# Refining a nanobody against a CDGSH-type iron-binding zinc finger protein

The target is an iron-binding zinc finger protein of the CDGSH type.

Target sequence: MTAVEDTASHKKASIQISKNGPYIVKNIDNLINSDGVFLTTSIVMALCRCGGSDNKPFCDGTHIAINFKDDEI

Starting nanobody, numbered sequentially: QVQLQESGGGLVQPGGSLRLSCAASGFTFSNHAMSWVRQAPGEGREWVSTIKSKDGRPYYADSVKGRFTIARDNVKNTLYLLMDSLKSDDTAVYYCARWSAYGYDGFYWGQGTQVTVSS

Folding the sequences together gives this model.
Amino acid sequence: MTAVEDTASHKKASIQISKNGPYIVKNIDNLINSDGVFLTTSIVMALCRCGGSDNKPFCDGTHIAINFKDDEI
Amino acid sequence: QVQLQESGGGLVQPGGSLRLSCAASGFTFSNHAMSWVRQAPGEGREWVSTIKSKDGRPYYADSVKGRFTIARDNVKNTLYLLMDSLKSDDTAVYYCARWSAYGYDGFYWGQGTQVTVSS
């Protein structure tokens, strides 16, 4: 993991819900699986929301193929 | 760094066939669904097909179902599009694409390969 920040150097952790797509997770480096193992992260990562990824917990683009749609929030 | 390099385009007569290839590097190819997207002159980009990363299940736009076959080789890190029964409406630049939160319009793109179906 490179801690060399994007040029904006944002410290703020965030989760942004992409339209009809994955959770976009920024500036969180403690991603831990159900066995307590720390997973490799990046400054910006995408976590599966559609349930269809072959590489869970990470998005693999399946949401496009299955035409995943938001519920209204 | 993600690199996608398409090849196999060309000029073909209606009813003809072409096979497009896309060489991928800079990422773990087998962890990502891969897509073909095309752009005809003066038009927006049109999704053509996506193949899932591990189970290999293909998905197609209605406009190409039954004529196009998407395939992948996870050993060679290569994506394919087999195009049969080509029509003039298939004339476009064909792009290999991988979804990404960092990508332009949500994708990393190749350079594209021109397919021209003469009418």

Every structure here, and every gain, loss or lack of change in binding, is computed rather than measured.

## The CDR3 loop and CDR2 position 53

Trial 1 makes the swap Y102->F in the nanobody's CDR3, where the tyrosine lies against target V44 and hydrogen-bonds to its backbone. The variant is predicted to bind more tightly and becomes the parent, the design on which further swaps are made. F102 settles against target S42, M45 and F58, suggesting that the ring, freed of its hydroxyl, suits this largely nonpolar patch. Elsewhere, binder W47 reaches target I64 and A65, and target D60 trades two hydrogen bonds for a salt bridge with binder K52.

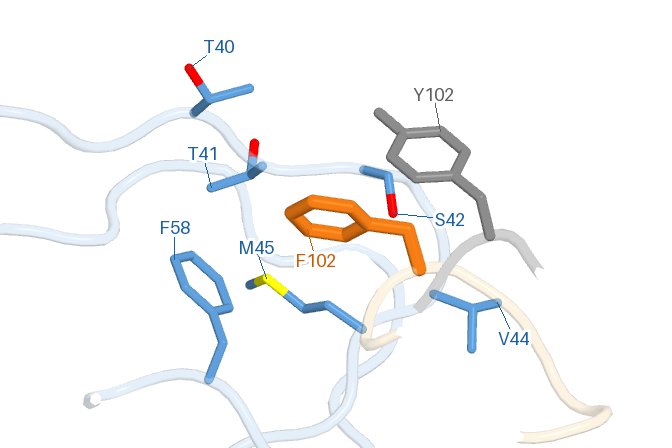
Y102->F near target S42, V44, M45 and F58, with the old side chain overlaid in gray, the new one orange and target residues blue. Each close-up shows one of several predicted models, with close polar atoms joined by dashes; the discussion ignores those that don't recur across predictions.

Trial 2 tests S53->N + Y104->P. Binder S53 hydrogen-bonds to target D54, while Y104 rests on target K26 and V44. This pair is predicted to bind far more weakly and is dropped. No reliable pose emerges, so losing the tyrosine's contacts is only a possible cause.

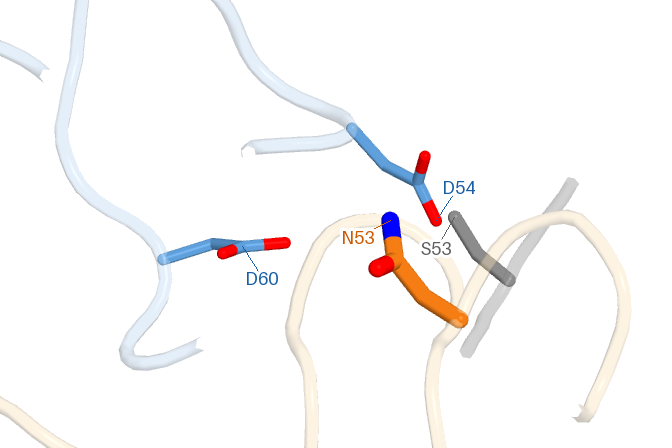
S53->N beside target D54 and D60.

Trial 3, S53->N + D105->Y, pairs the same CDR2 swap with replacement of a CDR3 aspartate that has no stable partner. Predicted binding tightens, and both swaps enter the parent. N53 keeps a backbone hydrogen bond to target D54, Y105 covers target I24 and A46, and binder A101 also closes against that alanine. Burying nonpolar surface plausibly helps, though neither swap is tested alone.

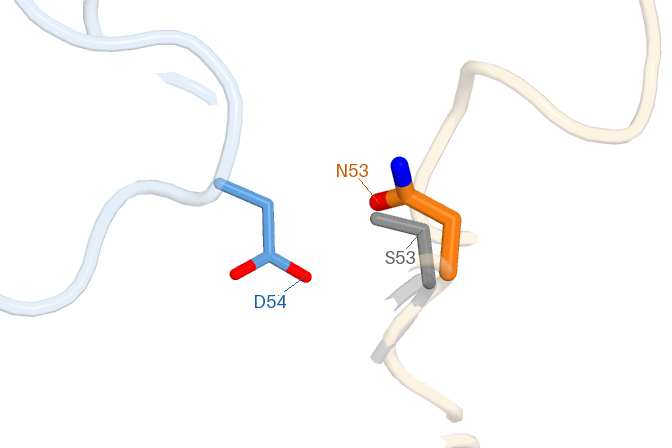
S53->N beside target D54.

## Around the target's loop and helix

Trial 4 makes W99->V in CDR3, where the tryptophan spans target C59, D60, G61, H63 and I64. The variant is predicted to bind far more weakly, so the parent stands. It cannot be placed with confidence, but valine is probably too small to cover this surface.

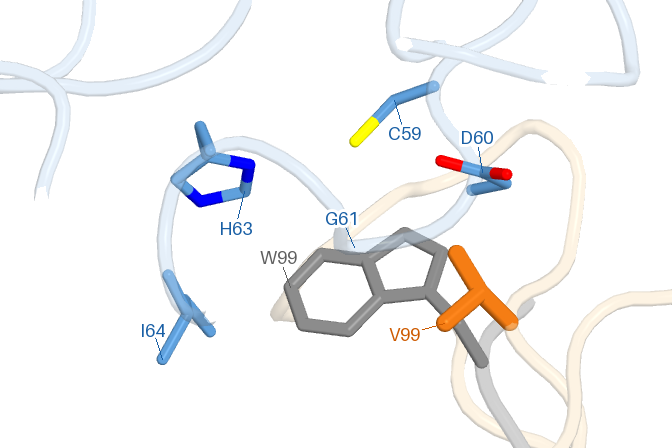
W99->V with target C59, D60, G61, H63 and I64.

Trial 5, T50->S + W99->R, replaces that tryptophan along with a CDR2 threonine that grazes target A65. Much weaker binding is predicted, and neither swap is kept. S50 still grazes target A65, but R99 reaches only target D60 and G61. A flexible, charged chain may be a poor substitute for a ring, although S50 could share the blame.

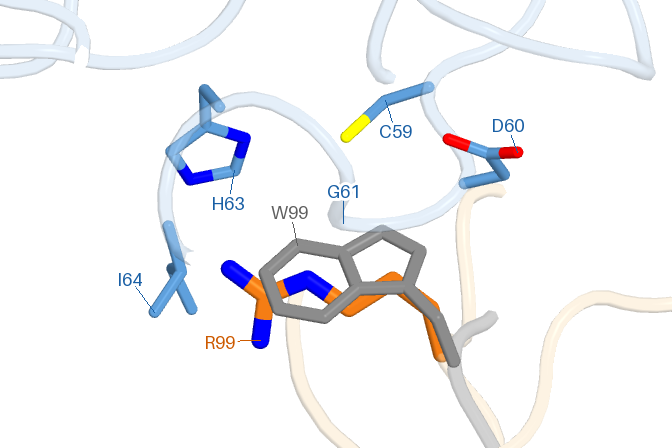
W99->R with target C59, D60, G61, H63 and I64.

Trial 6 makes K52->R in CDR2. The lysine forms salt bridges with target D54 and D60 and hydrogen-bonds to target T62 and the G52 backbone. The variant is predicted to bind far more weakly, and lysine stays. R52 holds target G52 and D54 but loses D60 and T62, suggesting that the site needs lysine's compact tip as well as its charge.

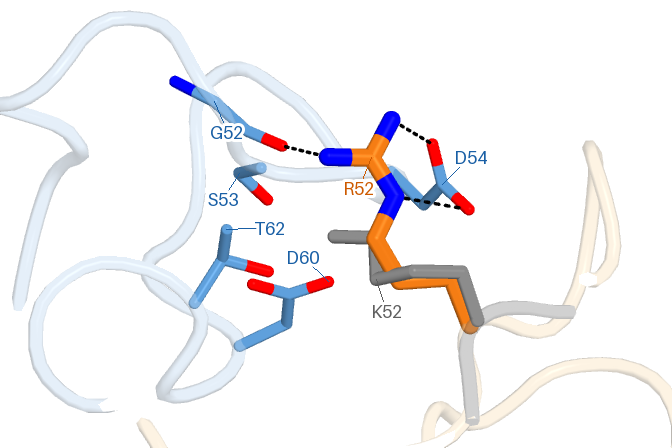
K52->R among target G52, D54, D60 and T62.

Trial 7 tests Y59->P, at a CDR2 tyrosine lying on target helix residues A65 and I66. Predicted binding weakens sharply, and the swap is discarded. There is no dependable pose, but proline presumably gives up the helix contact and may distort the binder's backbone.

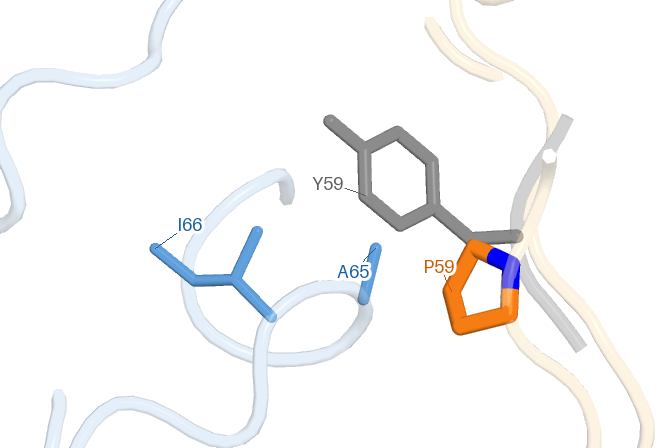
Y59->P beside target A65 and I66.

## CDR2 and the contacts along the target's strands

Trial 8 combines K52->N + A101->G + Y105->E. K52 bridges the target's aspartates, A101 pairs backbones with target A46, and Y105 covers target I24 and A46. The combination is predicted to bind far more weakly and is dropped. Without a credible pose, lost salt bridges and lost nonpolar packing both remain possible causes.

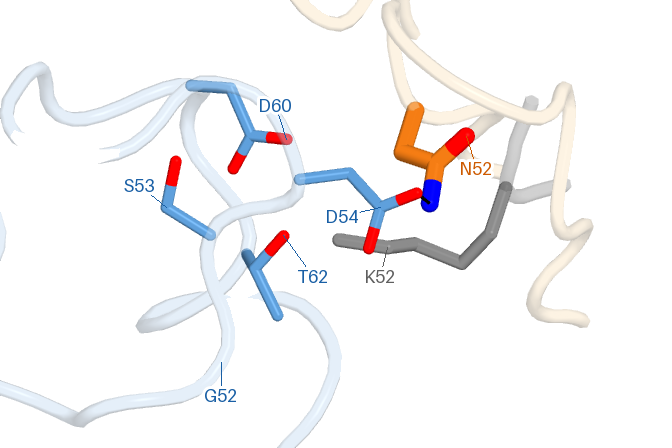
K52->N among target G52, D54, D60 and T62.

Trial 9, K52->Y + N53->H, changes two neighbors that both touch target D54. The prediction is for much weaker binding, leaving the parent in place. The pose is uncertain, though tyrosine could not reproduce lysine's salt bridges.

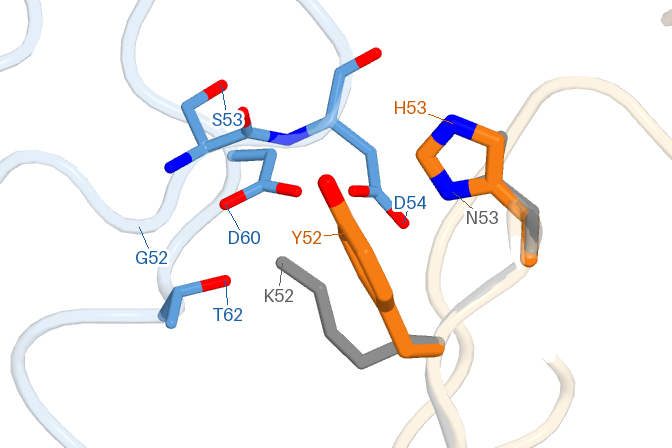
K52->Y + N53->H overlaid on the parent's pose near target G52, D54, D60 and T62.

Trial 10 makes N53->S + F102->G + Y105->D. N53 touches target D54, F102 touches target S42, M45 and F58, and Y105 touches target I24 and A46. Predicted to bind far more weakly, the variant is set aside. No trustworthy structure results, but removing two rings probably strips away much of CDR3's packing.

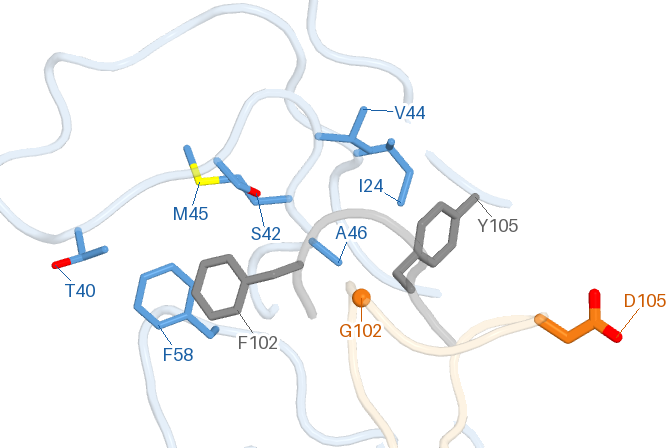
F102->G + Y105->D overlaid on the parent's pose near target I24, S42, M45, A46 and F58.

Trial 11, F102->L + Y105->D + F107->Y, changes the same two rings and a third that rests on target I64. This variant is predicted to bind more weakly and is not retained. Y107 preserves its contact, but L102 shifts to target V44, D105 finds no lasting partner, and backbone hydrogen bonds to target V44 and A46 disappear. The rings at binder 102 and 105 may help hold CDR3 against the strand.

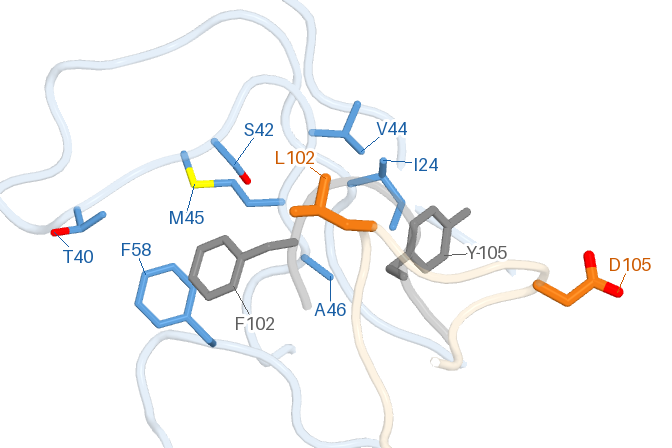
F102->L + Y105->D near target I24, V44, M45, A46 and F58.

Trial 12 tests K54->D + Y59->G + G103->A. Binder K54 contacts target D54, Y59 lies on the target helix, and G103 pairs backbones with target V44. Predicted binding is far weaker, so the parent remains. No pose is reliable enough to assign a cause, though repulsion between aspartates and lost helix packing are both plausible.

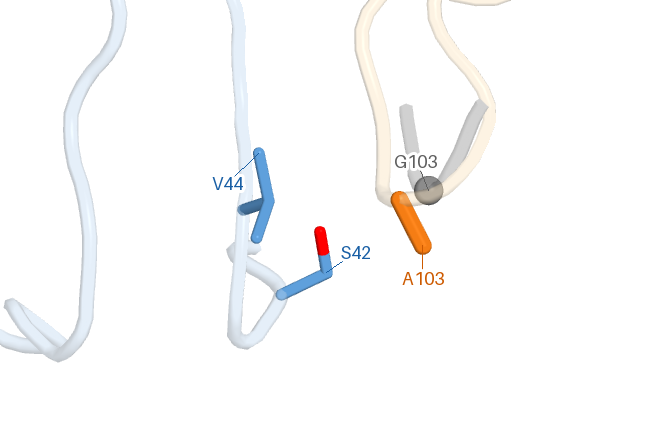
G103->A beside target S42 and V44.

Trial 13 makes S100->D + G103->Y + Y104->P. Of these CDR3 residues, only G103 now has a steady contact, its backbone bond to target V44. The variant is predicted to bind more tightly and becomes the parent. Y103 keeps that bond and adds packing against target V44, which Y105 now touches too, while F102 reaches target T40. D100 and P104 make no steady contacts, so any contribution from them may come through loop shape. Proline may be easier to accept than in trial 2 because Y104 is no longer engaged.

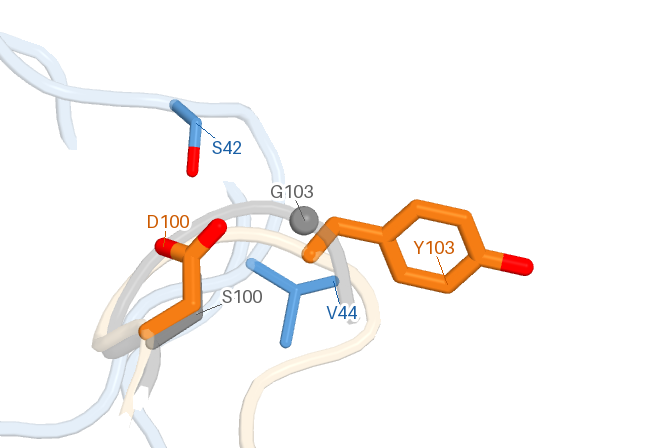
S100->D + G103->Y with target S42 and V44.

## Around target F58 and the two aspartates

Trial 14 tests Y59->S + A101->I. Y59 covers target A65 and I66, while A101 touches target F58 and pairs backbones with target A46. Binding is predicted to be much weaker, and both swaps are dropped. The pose is unresolved, but every variant lacking Y59 fares badly, which casts suspicion on losing that ring.

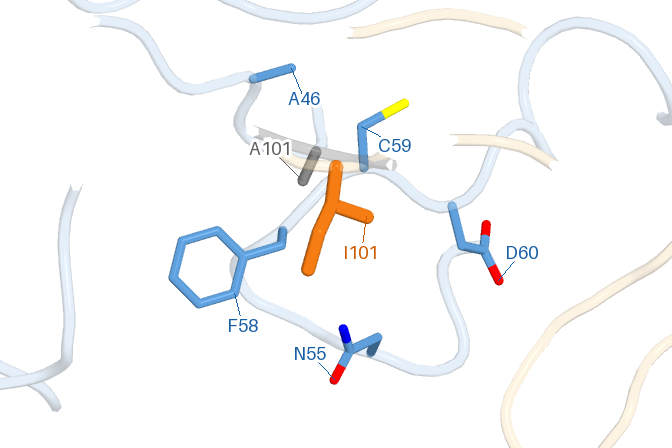
A101->I near target A46, N55, F58 and C59.

Trial 15, K54->H + A101->W, changes that alanine and the lysine lying against target D54. Predicted binding is essentially unchanged, and the parent is kept. H54 adds hydrogen bonds to target D54, and W101 extends to target N55 and C59. Binder K52 loses its salt bridge to target D54, however, perhaps cancelling these gains.

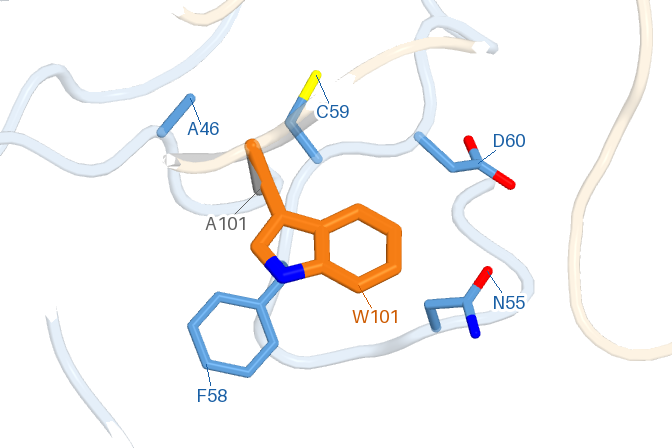
A101->W near target A46, N55, F58 and C59.

Trial 16 makes K52->H + A101->Q, replacing the lysine between target D54 and D60 and the alanine beside target F58. The pair is predicted to bind more weakly and is not carried forward. Q101 keeps alanine's contacts, whereas H52 still touches target D54 and T62 but forms no salt bridge. Binder Y103 also leaves target V44. Lost charge pairing is a likely contributor.

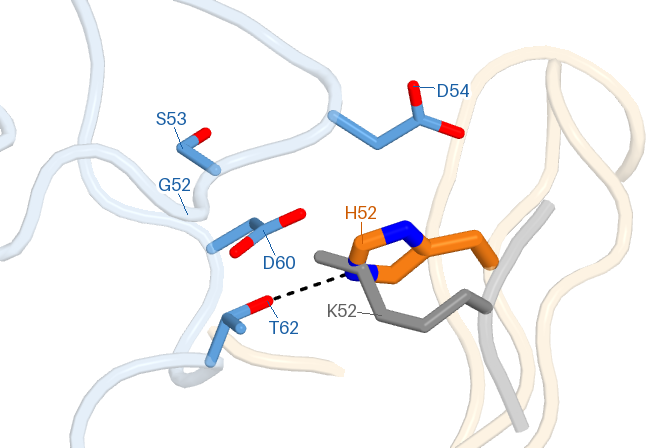
K52->H among target G52, D54, D60 and T62.

Trial 17 tests W99->Y, at the ring spanning target C59, D60, G61, H63 and I64. The variant is predicted to bind about as tightly as the parent, which stays. Y99 retains the first three contacts, while binder F102 loses target M45. Set beside valine and arginine, this suggests that an aromatic face matters more than tryptophan's full reach.

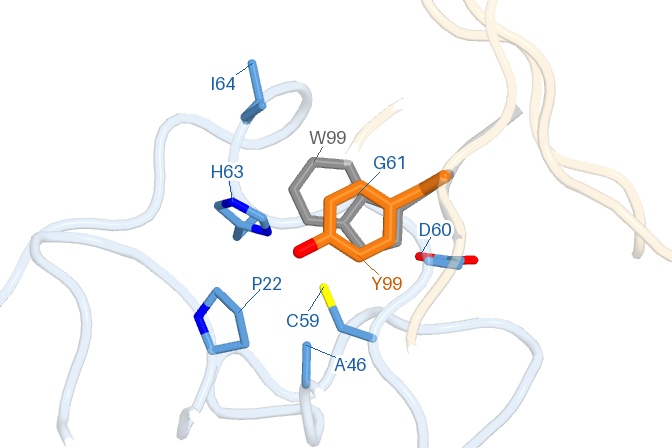
W99->Y with target C59, D60, G61, H63 and I64.

## The whole interface

The best design comes from trial 13 and carries S53->N + S100->D + Y102->F + G103->Y + Y104->P + D105->Y. It is predicted to bind far more tightly than the starting nanobody, with moderate confidence in the modelled interface.

Final sequence: QVQLQESGGGLVQPGGSLRLSCAASGFTFSNHAMSWVRQAPGEGREWVSTIKNKDGRPYYADSVKGRFTIARDNVKNTLYLLMDSLKSDDTAVYYCARWDAFYPYGFYWGQGTQVTVSS

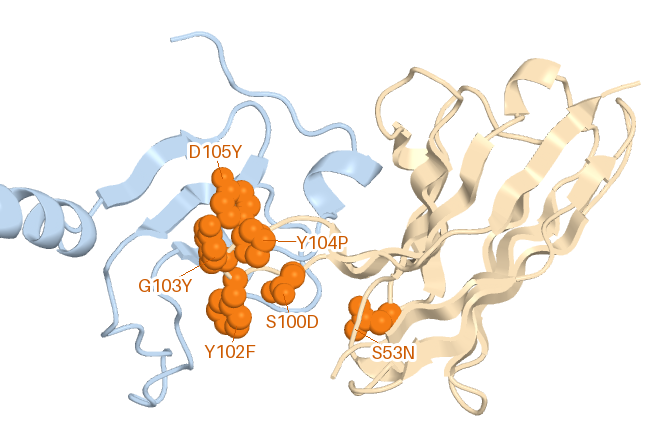
The final complex, with the target pale blue, the binder pale orange and the changed side chains as orange spheres.

The predictions favor a binder that combines one precise charged contact with broad aromatic packing. Lysine at binder 52 pairs with target D54 and D60, and even arginine substitutes poorly. Tryptophan or tyrosine at 99 covers target C59 to G61, while Y59, supported by W47 and F107, lies on the target helix. In CDR3, they favor phenylalanine at 102 against target M45 and F58, and backbone pairing from 101 and 103 to the target strand. Tyrosines at 103 and 105 cover target I24, V44 and A46, although both arrive with other swaps. Position 101 can accommodate a larger side chain, with no clear benefit.

The predictions argue against replacing K52, removing the rings at 59, 99, 102 or 105 and, more tentatively, placing an acidic side chain beside target D54.